# Design review: a minibinder against archaeal ribosomal RNA methyltransferase E

The target is ribosomal RNA large subunit methyltransferase E from Archaea. The site is a mostly helical patch of its surface, where exposed hydrophobic side chains lie among polar and charged ones.

Target sequence: MVKRADLKGDRFYKSAKELGYRSRSAFKLLQINTKFGLIRAGDVVLDLGAAPGGWSQVAYGLVGDSGLVLSVDLQPMENIADIVILKRDIAKEQETLAAIKAVLNRKGHELVDAVISDLSPQLSGTRDYDQFRSSELSTSALNIASALLRNNGNFVAKIFQGAYYNEFYKCVKAKFRYTRAHSPAASRKGSAEMYVIGKGYLSG

Starting binder, 79 residues: PSKAVRDLIEFSGDFLLELIEEGSREKIYNLLKNVMALVAPDVPSQREFFEHVMERISPKLSEDDIRLLYEVFEEVMAQ

Backbone model:
Amino acid sequence: MVKRADLKGDRFYKSAKELGYRSRSAFKLLQINTKFGLIRAGDVVLDLGAAPGGWSQVAYGLVGDSGLVLSVDLQPMENIADIVILKRDIAKEQETLAAIKAVLNRKGHELVDAVISDLSPQLSGTRDYDQFRSSELSTSALNIASALLRNNGNFVAKIFQGAYYNEFYKCVKAKFRYTRAHSPAASRKGSAEMYVIGKGYLSG
Amino acid sequence: PSKAVRDLIEFSGDFLLELIEEGSREKIYNLLKNVMALVAPDVPSQREFFEHVMERISPKLSEDDIRLLYEVFEEVMAQ
């Protein structure tokens, strides 16, 4: 038995810093899904703000071969197995929604089982502005989700704690049977990030 | 080992301890499946990583829990 981790000898080890970065993000989704059960085998999952791909990689493992992960980000991301990647700006909601629908239709789907979003604004350093920008991104994710989630589908989105959090939470609460806020243990200390979970989308 | 690798070992171990306390074999399976896919592309490297996680947490576990974790890990690797 090896006494220490000696993860060397191929290019994954040479990019350990990138792996660590992606892995922290991935652990947030793992903790959330373990607690709330948002993604199941065979699900069709939409990942909004997917780059660099930590959440997409987790979703892919959870849905398995019979599921589908569609990843959307303006930033480039490396291919991950059979994940479908769209380069789109989430803030341009109608264009992005149209592109997502086109891909879903080609894959034989009209609706998704889950929408996940770990979107962050580019931090300005100004707390109020960053909170506002975060709420804009979270709201865009919710709007896209509202157009695409099947009845009883599930949702999670990041939002910064602050002045815009309560309104966003209320919007999610109005659209889902069960709504909770969660701060994962994998979040960096001092982070204002929160995750709002919606289970059981109320279509109609 | 790099800080990133040490962080991964720590996060994985701490999360496994939480799931063992909950008693959910299914959640342990899913965690191990996803962590192994994140840490390395090949089985030998995945096993090496798992052994380091176990080295960290086994002093806090019963013999039955240790057997459970190894059993579930082998099920993950068999897939």

At the start, the binder's first helix sets Leu8 against target Phe27, Phe11 against target Arg24 and Phe27, and Phe15 against target Leu30, Gln31 and Thr34. From its second helix, Lys27 meets target Thr34, Asn34 meets target Leu30, Val35 meets target Phe27, and Leu38 meets target Ala26 and Gln57.

All structures and binding outcomes here come from computation, and none has been measured. Each step makes one replacement in the template, meaning the best binder up to that point.

## The first two helices and their surroundings

Step 1 changes binder Leu8 to Val, at a first-helix position that rests on target Phe27. The variant's predicted interaction keeps the strength of the template's, and the template stands. Valine still reaches Phe27, while a shift in pose brings binder Asp42 against target Leu19. A shorter hydrophobic side chain appears sufficient here.

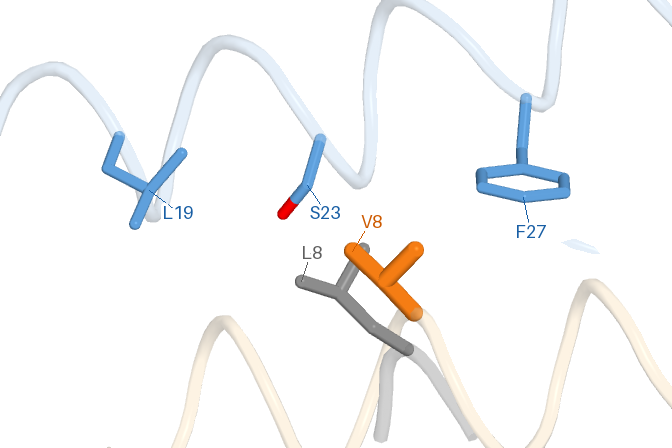
Binder Leu8 to Val, with the old side chain in gray, the new one in orange, and target Leu19, Ser23 and Phe27 in blue. Dashes in these pictures mark polar contacts in a single prediction; the text counts only contacts that most of the models share.

Step 2 changes the binder's own Leu19 to Arg, where the first helix only grazes target Thr34. The replacement is predicted to make the binder bind worse, and it is dropped. The variant cannot be placed reliably on the target. So faint an original contact hardly explains the loss, though the leucine may help hold the binder's helices together.

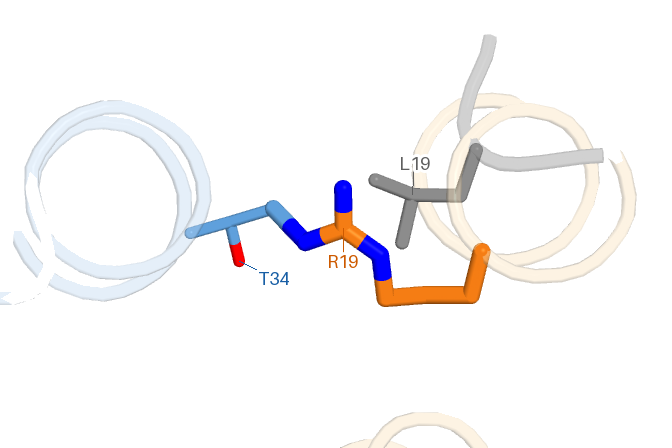
Binder Leu19 to Arg, shown with target Thr34.

Step 3 changes binder Glu48 to Asp, at a third-helix position with no lasting target contact. The variant is predicted to bind about as strongly as the template, which keeps its glutamate. The pose moves, but aspartate finds no partner either, so the length of this acidic side chain probably matters little.

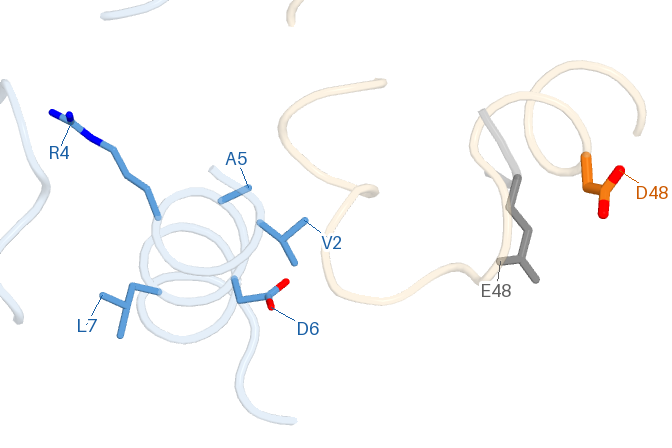
Binder Glu48 to Asp, shown with target Val2, Arg4, Ala5, Asp6 and Leu7.

Step 4 changes binder Leu31 to Arg in the second helix, where the leucine lightly brushes target Phe27 and Leu30. With arginine in place, computed binding is weaker than for the template, so leucine stays. No dependable pose emerges. A likely cause is the cost of bringing a charge, which prefers water, up against hydrophobic side chains.

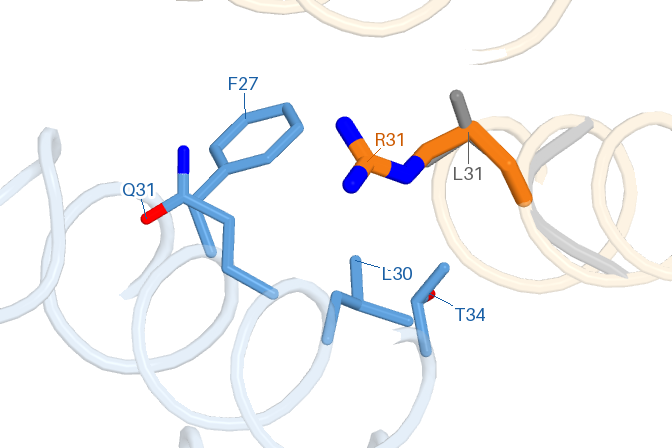
Binder Leu31 to Arg, with the variant overlaid on the template's pose beside target Phe27, Leu30, Gln31 and Thr34.

Step 5 changes binder Lys27 to Thr. This second-helix lysine lies against target Thr34 and forms a hydrogen bond to its backbone. The modelled interaction holds roughly the same strength, and the template is unchanged. Threonine keeps the packing and gives up the hydrogen bond, which suggests that the bond contributes little.

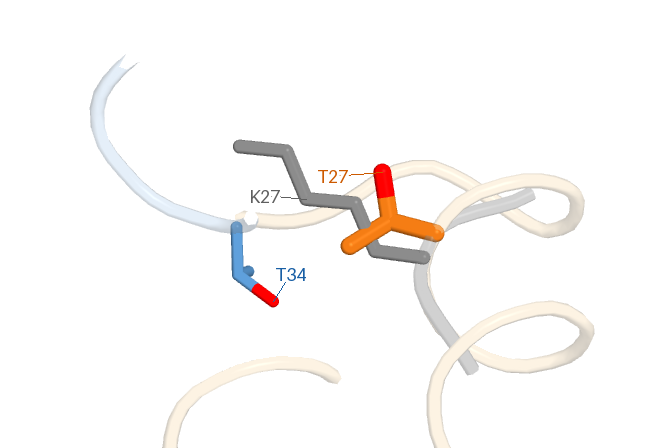
Binder Lys27 to Thr, shown with target Thr34.

Step 6 changes binder Glu48 to Asn, returning to the third-helix residue that lacks a stable target partner. The replacement makes no clear difference to predicted binding and is not kept. The pose shifts, with asparagine also unengaged. Taken with the aspartate variant, this suggests that neither the length nor the charge of the glutamate is needed for binding.

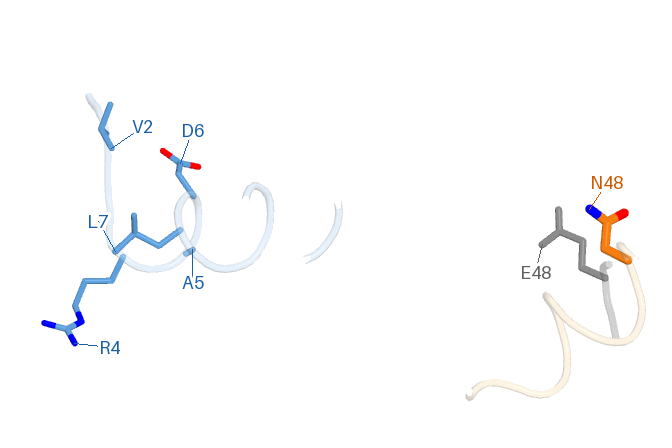
Binder Glu48 to Asn, shown with target Val2, Arg4, Ala5, Asp6 and Leu7.

Step 7 changes binder Pro41 to Ile, late in the second helix, where proline makes no consistent contact with the target. The variant is expected to bind about as well as the template, so proline remains. The binder repositions without engaging the isoleucine. Added hydrophobic surface presumably earns nothing unless it meets the target.

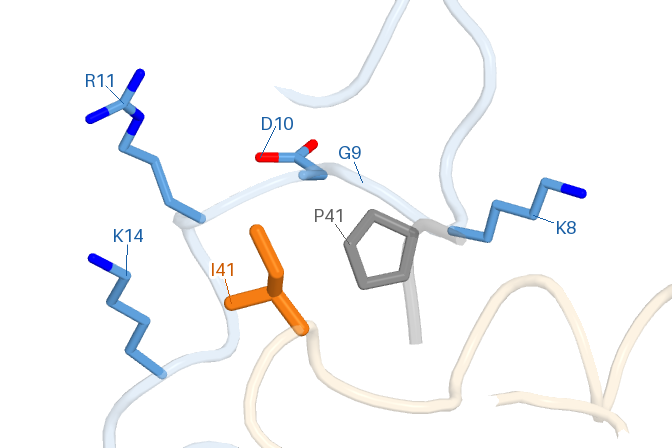
Binder Pro41 to Ile, with the old binder overlaid on the new pose and target Lys8, Gly9, Asp10, Arg11 and Lys14 drawn.

Step 8 changes binder Pro1 to Met, at the tip of the amino-terminal loop, a position with no persistent target contact. With methionine in place, predicted binding is about the same, and the template stands. Methionine also stays free, although a shifted pose settles binder Leu31 onto target Phe27. The identity of this terminal residue seems unimportant.

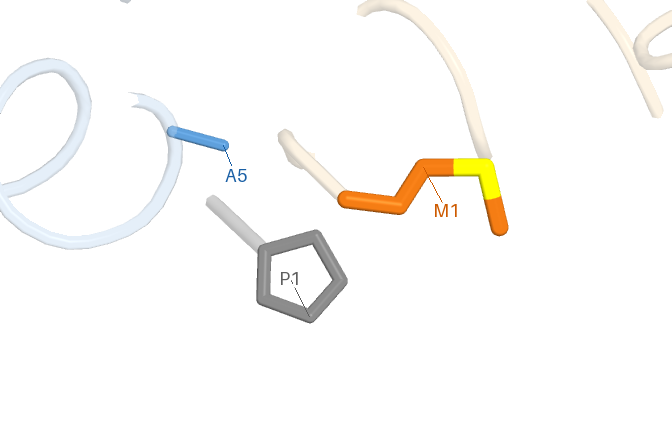
Binder Pro1 to Met, shown with target Ala5.

Step 9 changes binder Ala37 to Leu, where the second helix just reaches target Gln57. The computed interaction neither gains nor loses appreciable strength, and alanine is retained. In the altered pose, leucine has no steady partner on the target, so its extra bulk probably goes unused.

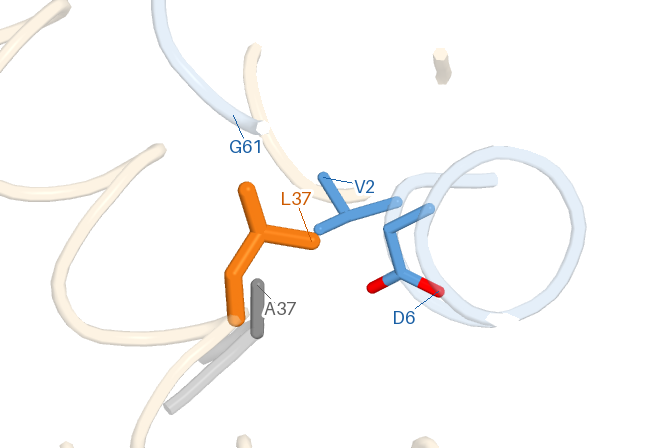
Binder Ala37 to Leu, shown with target Val2, Asp6 and Gly61.

## Around target Arg24 and Phe27

Step 10 changes binder Leu8 to Glu, at the first-helix contact with target Phe27. The replacement is predicted to worsen binding and is set aside. No reliable bound arrangement is found. Since valine is tolerated here, the likely problem is chemistry: a carboxylate pressed against the aromatic ring would lose contact with water and gain little in return.

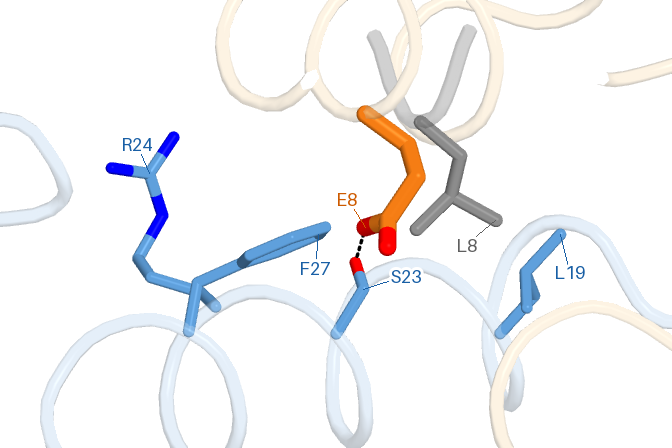
Binder Leu8 to Glu, shown with target Leu19, Ser23, Arg24 and Phe27.

Step 11 changes binder Phe11 to Leu, replacing a first-helix ring that lies against target Arg24 and Phe27. The variant is predicted to bind far more strongly and becomes the template. Leucine keeps both contacts and also reaches Ala186 in a target loop. The pose shifts, and binder Leu31 closes onto target Phe27. A smaller, branched side chain may fit this space better than a flat ring, letting both helices seat more comfortably.

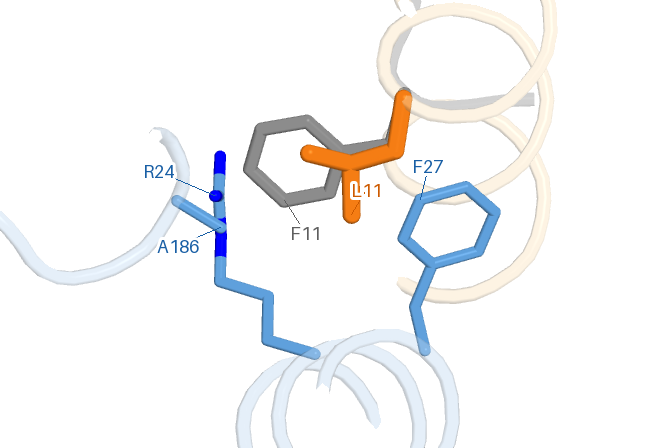
Binder Phe11 to Leu, shown with target Arg24, Phe27 and Ala186.

Step 12 changes binder Asp7 to His. In the new template, this first-helix aspartate forms a salt bridge with target Arg24. With histidine in place, modelled binding is far weaker, so aspartate stays. The variant has no trustworthy pose. Histidine is mostly neutral and cannot supply the negative charge that pairs with arginine, which probably accounts for the loss.

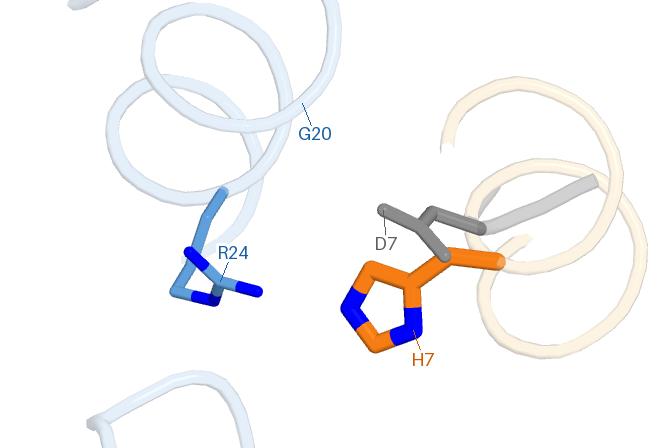
Binder Asp7 to His, shown with target Gly20 and Arg24.

Step 13 changes binder Val35 to Phe in the second helix, where valine now only skims target Phe27 and Leu30. The predicted interaction loses a great deal of strength against the template, and the replacement is discarded. The ring does press on both target residues, and binder Asn34 gains contact with target Leu62. In the shifted pose, however, binder Leu8 and Leu31 leave target Phe27, and binder Leu11 leaves target Arg24. The ring appears too bulky, making its own contacts at its neighbours' expense.

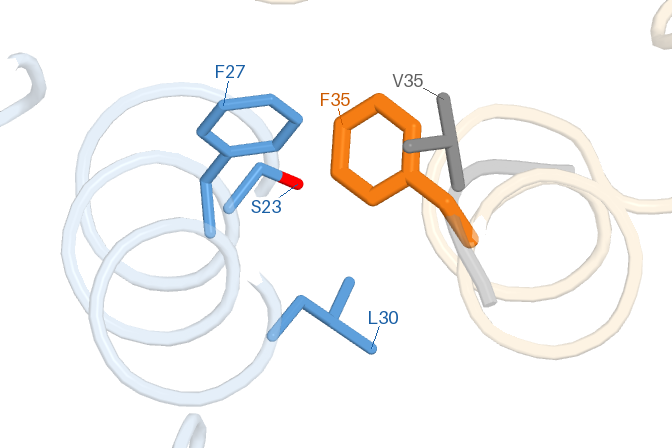
Binder Val35 to Phe, with the old binder overlaid on the new pose beside target Ser23, Phe27 and Leu30.

## The two ends of the first helix

Step 14 changes binder Ala4 to Ser, early in the first helix, where alanine sits against target Leu19. The binder is expected to bind much as before, and the template keeps alanine. Serine makes only glancing contact with target Gly20 and Ser23. This edge of the interface seems to accept either small side chain.

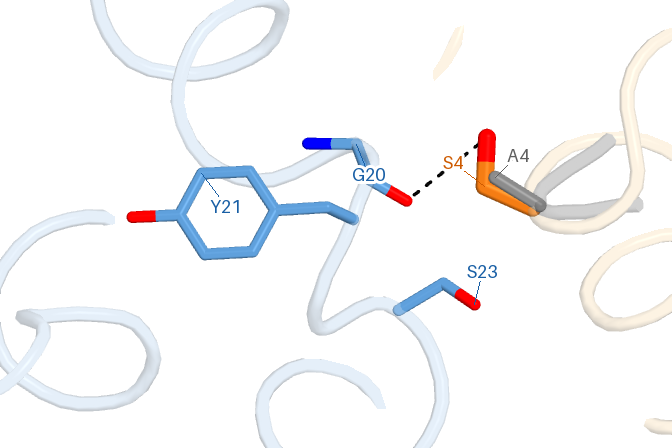
Binder Ala4 to Ser, with the old binder overlaid on the new pose beside target Gly20, Tyr21 and Ser23.

Step 15 changes binder Glu18 to Arg, toward the other end of that helix, where glutamate forms a salt bridge with target Lys35. The variant is computed to bind far less strongly than the template and is not carried forward. Its placement on the target is uncertain. Reversing the charge probably turns attraction to the lysine into repulsion.

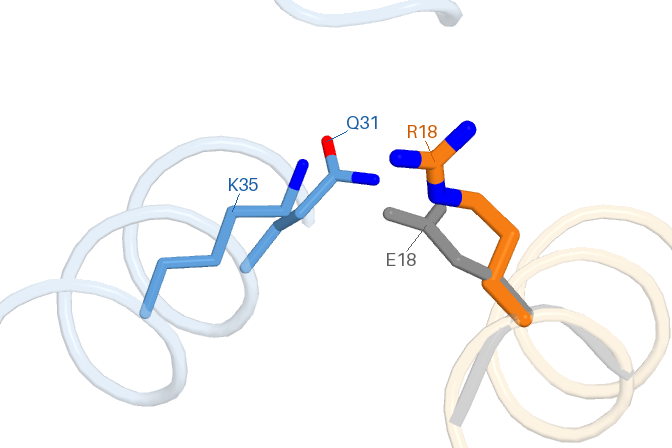
Binder Glu18 to Arg, with the variant overlaid on the template's pose beside target Gln31 and Lys35.

## Along the second helix

Step 16 changes binder Leu31 to Lys, at a position that rests on target Phe27 in the template. With lysine in place, predicted binding is far weaker, and leucine is again retained. As with arginine, no convincing pose results. The two losses, on different templates, suggest that this hydrophobic setting cannot accommodate a long, positively charged side chain.

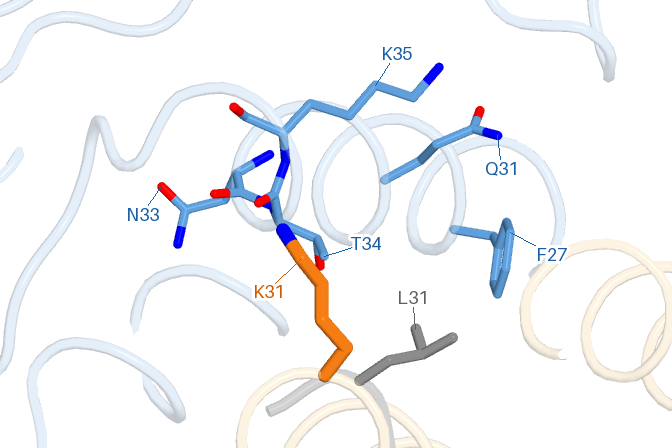
Binder Leu31 to Lys, with the variant overlaid on the template's pose beside target Phe27, Gln31, Asn33, Thr34 and Lys35.

Step 17 changes binder Val35 to Leu, revisiting the light contact with target Phe27 and Leu30. The modelled interaction gains strength, and this variant becomes the template. Leucine packs against target Leu30, and binder Leu31 transfers from target Phe27 to Leu30 as well. Leucine probably supplies reach that valine lacks, without the rigid bulk of phenylalanine. Its greater preference for helices, compared with valine, may also help.

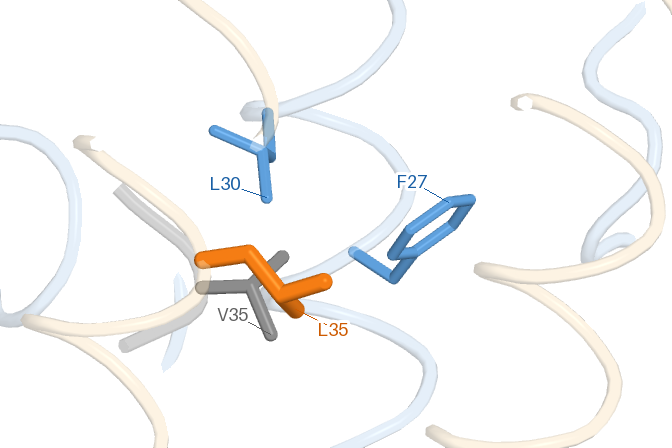
Binder Val35 to Leu, shown with target Phe27 and Leu30.

Step 18 changes binder Asp42 to Met at the end of the second helix, where the template's aspartate has no regular target contact. The replacement is predicted to make the binder bind better, and it joins the template. Methionine lies against target Leu19. Its long, flexible, nonpolar side chain plausibly extends the interface over a surface poorly suited to a short acid.

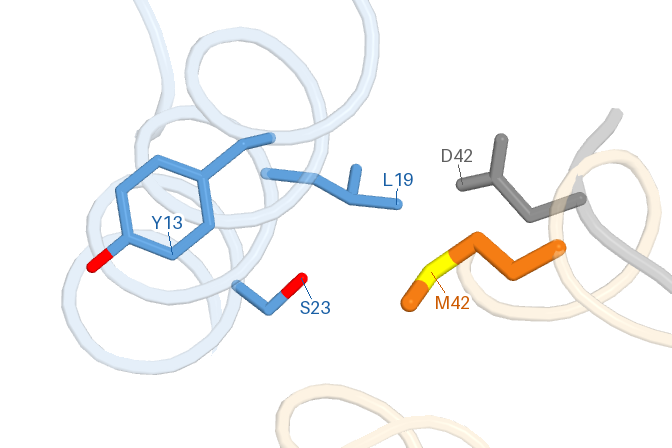
Binder Asp42 to Met, shown with target Tyr13, Leu19 and Ser23.

## The whole interface

The best design overall carries Phe11 to Leu, Val35 to Leu and Asp42 to Met. It is predicted to bind far better than the starting binder, and its interface is modelled with confidence.

Final sequence: PSKAVRDLIELSGDFLLELIEEGSREKIYNLLKNLMALVAPMVPSQREFFEHVMERISPKLSEDDIRLLYEVFEEVMAQ

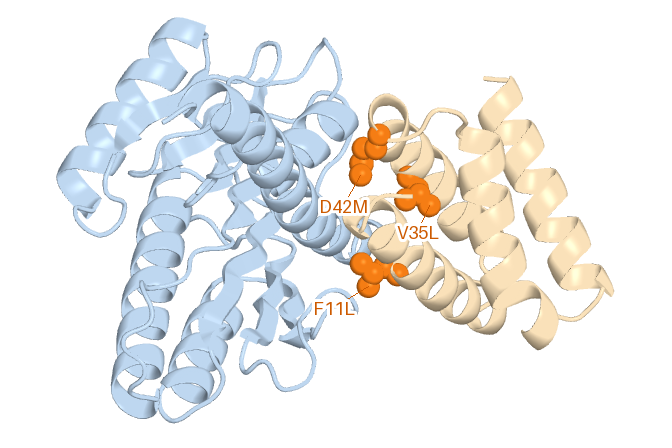
The final complex, with the target in pale blue, the binder in pale orange, and side chains that differ from the start as orange spheres.

The predictions favor a hydrophobic face, built from two helices, that covers target Phe27 and Leu30. On the binder's first helix, Leu8 meets target Ser23 and Phe27, Leu11 fits against target Phe27, Ala185 and Ala186, and Phe15 spans target Phe27, Gln31, Thr34 and Lys35. On the second, Leu31 and Asn34 rest on target Leu30, Lys27 on target Thr34, Leu38 on target Ala26, and Met42 on target Leu19. Binder Phe15, Asn34 and Leu38 are never replaced, so the best side chains there remain unknown.

Within this face, size appears to matter alongside hydrophobicity. Leucine is favored over phenylalanine at binder position 11, and over both valine and phenylalanine at 35, although Leu35 is not among the main contacts in the final model. Position 8 accepts leucine or valine, position 31 favors leucine over the charged alternatives, and position 42 favors methionine over aspartate.

On either side of the hydrophobic centre, the predictions favor acids: binder Asp7 paired with target Arg24, and binder Glu18 with target Lys35. The replacements tried at binder positions 1, 4, 27, 37, 41 and 48 make little computed difference. The changes to avoid, as far as the predictions go, are removing either acid, placing a charge at binder position 8, 19 or 31, and crowding position 11 or 35 with an aromatic ring.